# Editing a nanobody against a Fido domain protein

The surface this nanobody covers is mostly helical, mixing charged side chains with nonpolar ones. It belongs to a Fido domain-containing protein from the Sinorhizobium/Ensifer group. All structures and binding effects here are computed predictions, not laboratory measurements.

Target sequence: MKPISFDALVQAHDLTIKRHGGLPGIRDEGAIRGAIARPVNVALYEDDVTAGRLAAAVCVGIAKAYGFTDGNKRAALFALAMQLLILGFKLDASQKDTRDVIWAVADGNIGEAELAVWVDAHLLPTDH

Starting nanobody: QVQLVESGGGLVQAGGSLRLSCAASGFTFGIAWSGWYRQAPGKQRELVAAIFKGGSTLYADFVKGRFTISRGNAKNTVYLQMNSLSVEDTAVYYCATAVFLRDEWDKELYWGQGTQVTVSS

Numbering is sequential along each chain, without an antibody scheme. Each step edits the current lead, the best binder so far.

## Tyrosine in place of Trp33

Q: What does a smaller aromatic ring do in CDR1?

A: It is expected to hurt. Neither the starting design nor this variant is placed reliably on the target, so contacts cannot say why.

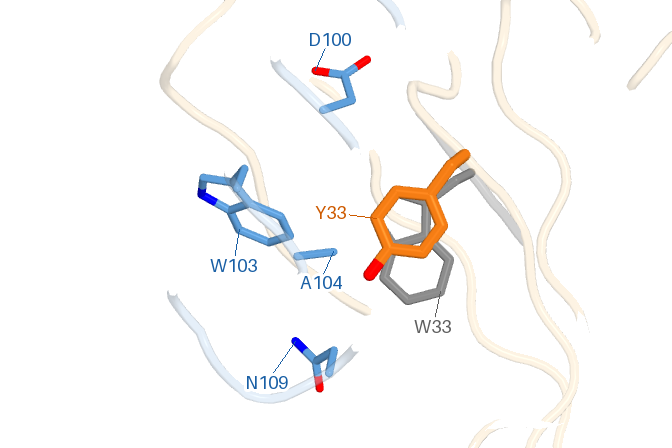
Tyrosine (orange) in place of Trp33 (gray), with target Asp100, Trp103, Ala104 and Asn109 (blue). Each close-up shows one of several predicted models, with close polar atoms joined by dashes; the text goes by what most predictions agree on, which may be fewer bonds.

## Tyrosine in place of Phe52

Q: What if this CDR2 ring gains a hydroxyl?

A: The variant comes out behind in the prediction, with its placement still uncertain.

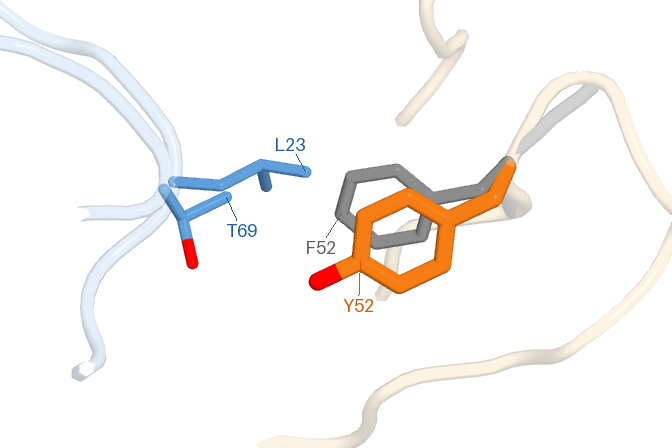
Tyrosine in place of Phe52, old binder overlaid on the new pose, with target Leu23 and Thr69.

## Isoleucine in place of Lys107

Q: How does trading a CDR3 charge for a branched hydrocarbon fare?

A: It is predicted to destabilize the complex. There is no dependable interface to interpret.

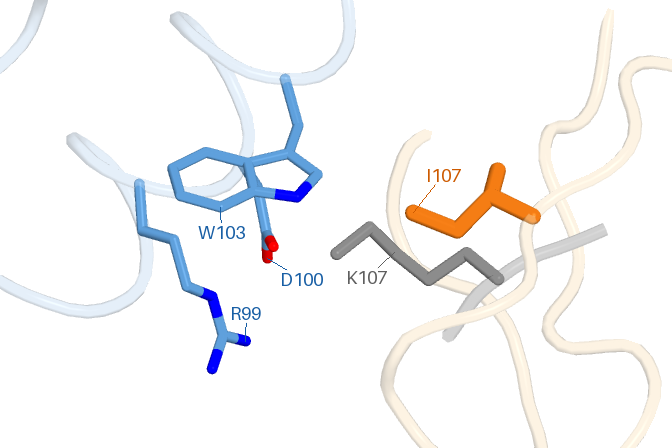
Isoleucine in place of Lys107, with target Arg99, Asp100 and Trp103.

## Asparagine in place of Phe52

Q: Does a small polar amide suit this position?

A: The edit is expected to hurt, and the binding arrangement stays unresolved.

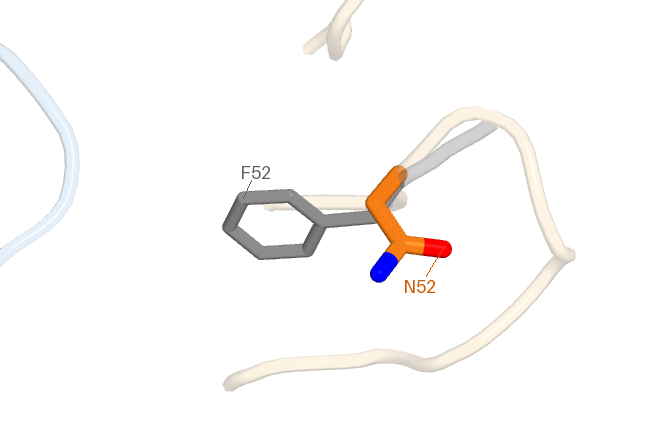
Asparagine in place of Phe52, old binder overlaid on the new pose.

## Arginine in place of Leu58

Q: What happens when a nonpolar CDR2 residue becomes positively charged?

A: The design falls behind in the prediction, without trustworthy contacts to explain it.

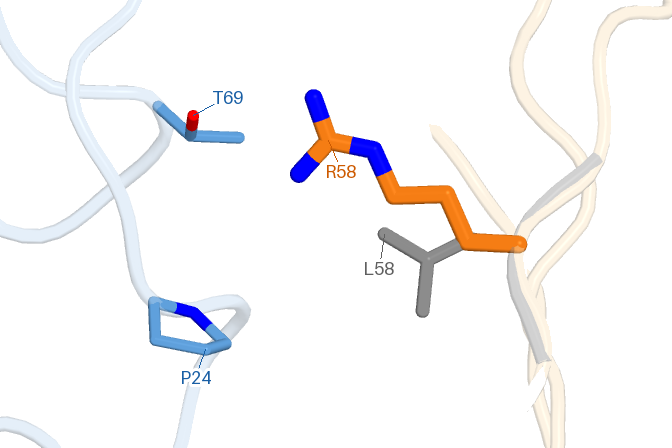
Arginine in place of Leu58, binders overlaid, with target Pro24 and Thr69.

## Tryptophan in place of Phe52

Q: What about a larger ring here?

A: A less stable complex is predicted. Where the ring would sit is unclear.

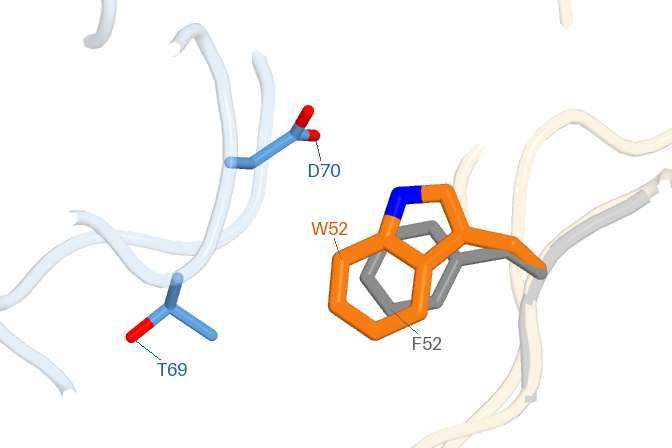
Tryptophan in place of Phe52, binders overlaid, with target Thr69 and Asp70.

## Arginine in place of Ser56

Q: How does a long, charged side chain compare with this CDR2 serine?

A: Arginine is expected to hurt, and the model settles on no clear binding site.

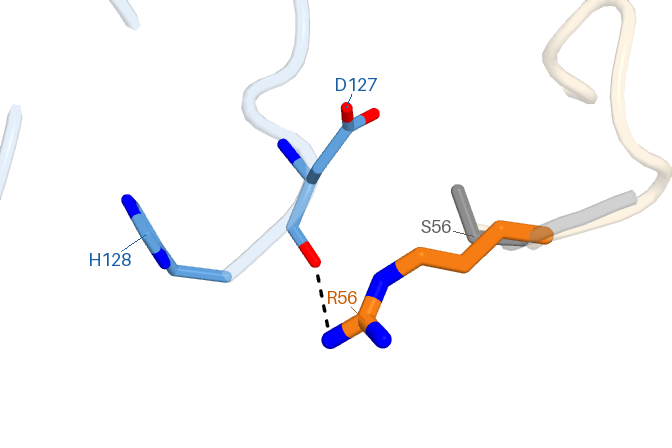
Arginine in place of Ser56, binders overlaid, with target Asp127 and His128.

## Glutamine in place of Gly54

Q: What if a flexible CDR2 glycine acquires a polar side chain?

A: The prediction puts it behind the current lead. The geometry is too doubtful to supply a reason.

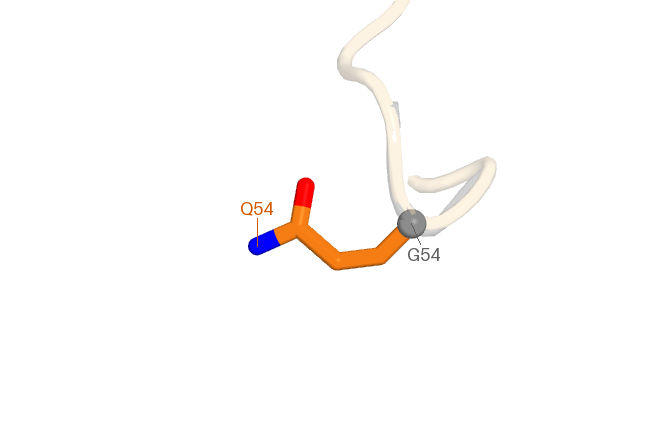
Glutamine in place of Gly54, old binder overlaid on the new pose.

## Isoleucine in place of Ser56

Q: Does position 56 take to a nonpolar residue?

A: Isoleucine is predicted to destabilize the complex, again without a reliable placement.

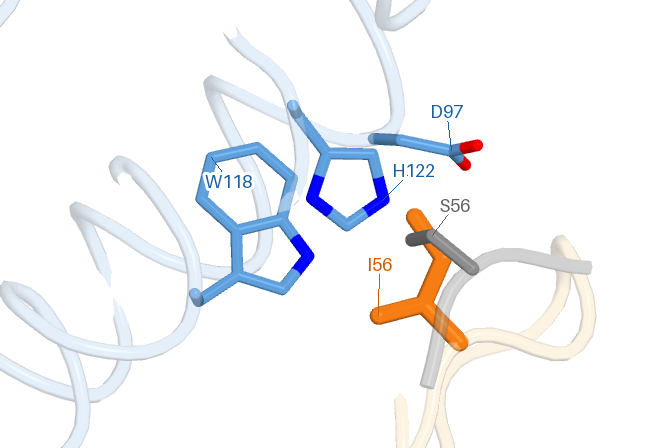
Isoleucine in place of Ser56, with target Asp97, Trp118 and His122.

## Tyrosine in place of Phe100

Q: What does a hydroxyl do on this CDR3 ring?

A: It is expected to help greatly, and this variant replaces the starting design as the current lead. With phenylalanine the binder had no settled position. Now its Tyr100 rests against target Asp100 and hydrogen-bonds to it. A hydroxyl can donate a hydrogen bond to a carboxylate, which phenylalanine cannot, so this bond plausibly anchors the loop.

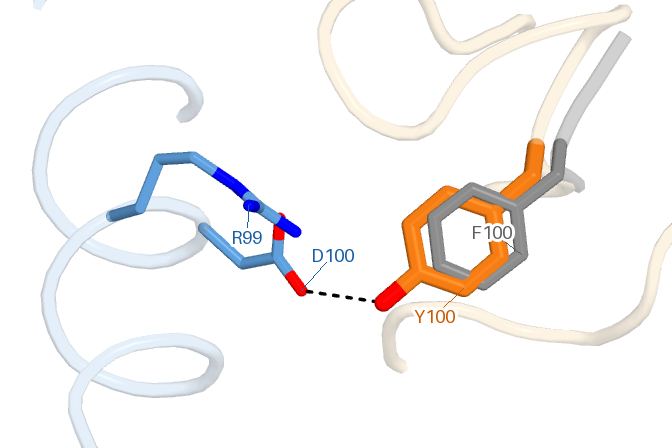
Tyrosine in place of Phe100, with target Arg99 and Asp100.

## Isoleucine in place of Leu58

Q: Does it matter where this CDR2 side chain branches?

A: Isoleucine comes out ahead in the prediction and is kept. Leucine lay against target Ile110, Glu114 and Trp118; isoleucine retains these and adds Val101, suggesting a closer fit to this largely nonpolar patch.

Shifts elsewhere may contribute. Hydrogen bonds form from binder Ser56 to target Trp118 and between the binder's Glu104 backbone and target Arg99, while the binder's Gly55 backbone loses its bond to target Asp97.

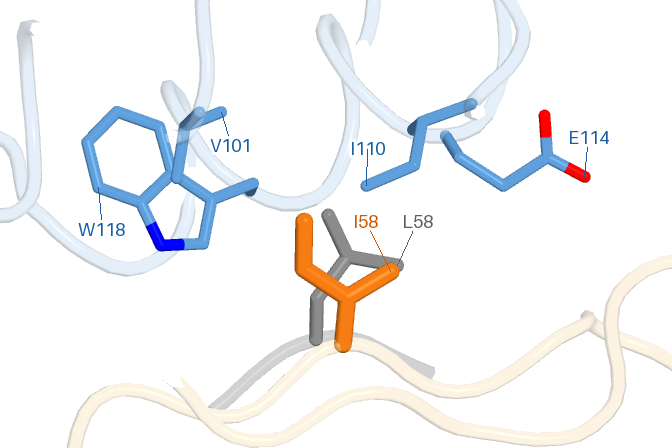
Isoleucine in place of Leu58, with target Val101, Ile110, Glu114 and Trp118.

## Alanine in place of Trp105

Q: What follows from trimming this CDR3 side chain to a methyl?

A: The edit is predicted to destabilize the complex severely. Tryptophan nestles against target His20, Arg74, Arg99 and Trp103, with a backbone hydrogen bond to Trp103, whereas alanine makes no lasting contact. Binder Ser56 also loses its bond to target Trp118, and binder Tyr100 its packing against target Asp100. The broad ring probably braces the wider interface, and it stays.

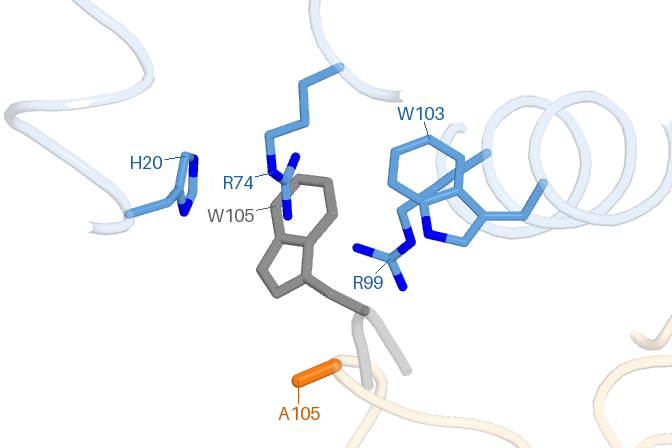
Alanine in place of Trp105, with target His20, Arg74, Arg99 and Trp103.

## Histidine in place of Lys107

Q: How does a mostly neutral, polar ring compare with lysine?

A: It comes out far ahead in the prediction and joins the current lead. Lysine touched target Trp103 and formed a salt bridge with Asp100, but sat near the target's positive Arg99. Histidine still packs against Asp100 and hydrogen-bonds to it, probably with less repulsion. Isoleucine also removed the charge but could offer no such bond, though it was tried in an earlier design.

Meanwhile, binder Phe52 reaches target Ala104 and binder Asp106 hydrogen-bonds to target Trp103. The salt bridge from binder Glu104 to target Lys96 disappears.

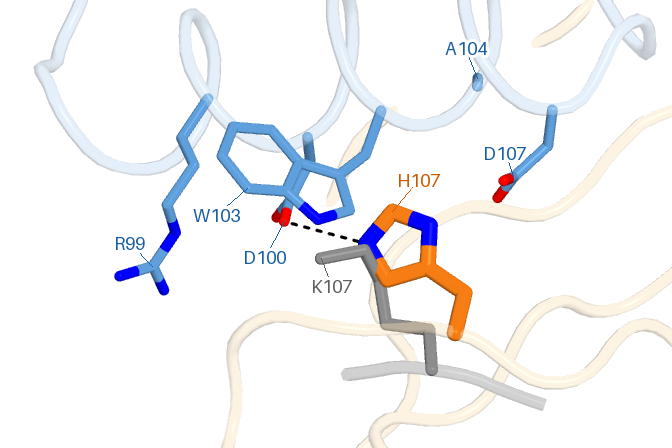
Histidine in place of Lys107, with target Arg99, Asp100, Trp103, Ala104 and Asp107.

## Tyrosine in place of Gly54

Q: What does a bulky ring do at this CDR2 position?

A: Predicted binding is about unchanged, so the current lead keeps glycine. The backbone hydrogen bond to target Asp97 survives, and the ring leans on target Lys96 and Asp97. Binder Lys53 gains a backbone bond to Asp97, and binder Ser56 packs against that aspartate but loses its bond to target Trp118. The gains and the loss may cancel.

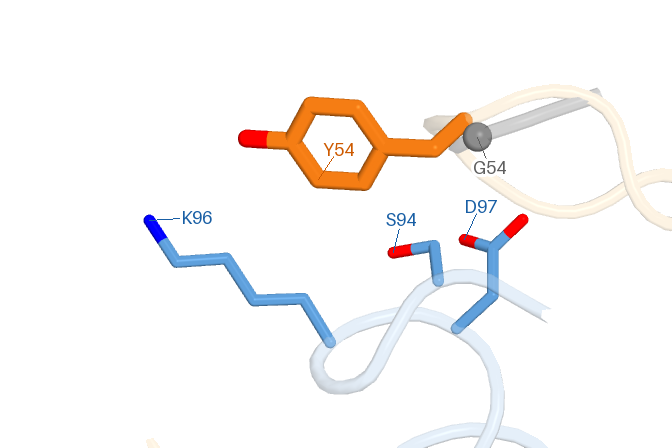
Tyrosine in place of Gly54, with target Ser94, Lys96 and Asp97.

## Methionine in place of Trp33

Q: How does a flexible nonpolar chain fare in CDR1?

A: It is expected to hurt badly and is dropped. Tryptophan sits against target Ala104 and Asn109. With methionine the binder docks differently, and this residue meets target Val117 and Trp118 instead. The large, rigid ring may help hold the binder's orientation.

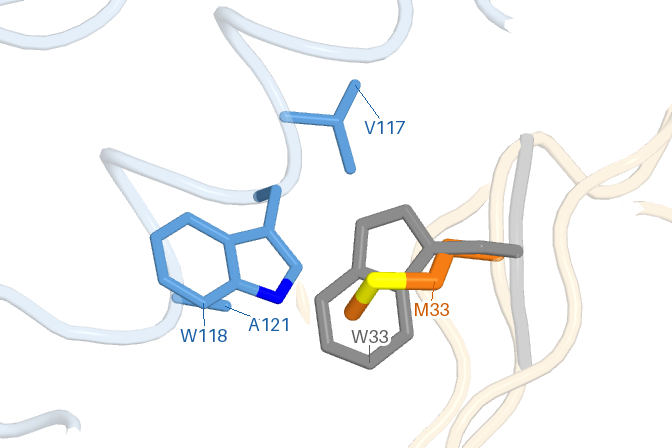
Methionine in place of Trp33, binders overlaid, with target Val117, Trp118 and Ala121.

## What this target wants from a binder

The best design carries Ile58, Tyr100 and His107, and is predicted to be far better than the start.

Final sequence: QVQLVESGGGLVQAGGSLRLSCAASGFTFGIAWSGWYRQAPGKQRELVAAIFKGGSTIYADFVKGRFTISRGNAKNTVYLQMNSLSVEDTAVYYCATAVYLRDEWDHELYWGQGTQVTVSS

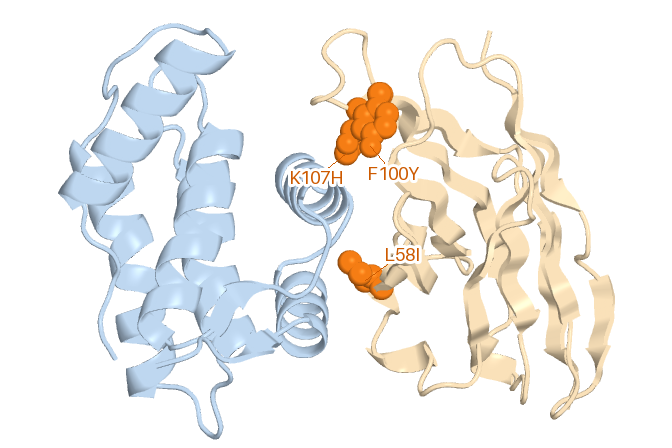
The final complex, with the target pale blue, the binder pale orange and the edited side chains as orange spheres.

In CDR3, the predictions favor neutral hydrogen-bonding rings around target Asp100: tyrosine at binder position 100 and histidine at 107. They also favor tryptophan at 105, spanning target His20, Arg74, Arg99 and Trp103. Beside it, binder Asp106, never edited, forms a salt bridge with target Lys73.

In the other loops, they prefer tryptophan at 33, phenylalanine at 52 and isoleucine at 58, which together cover target Val101, Ala104, Ile110 and Trp118. Small, polar serine suits position 56, hydrogen-bonding to target Asp97 and Trp118. Position 54 tolerates tyrosine without benefit.

The predictions argue most strongly against shrinking binder Trp33 or Trp105, or leaving lysine beside target Arg99. Replacing binder Phe52 or Ser56, or introducing arginine at 58, glutamine at 54 or isoleucine at 107, also looks unfavorable, though those comparisons rest on uncertain structures.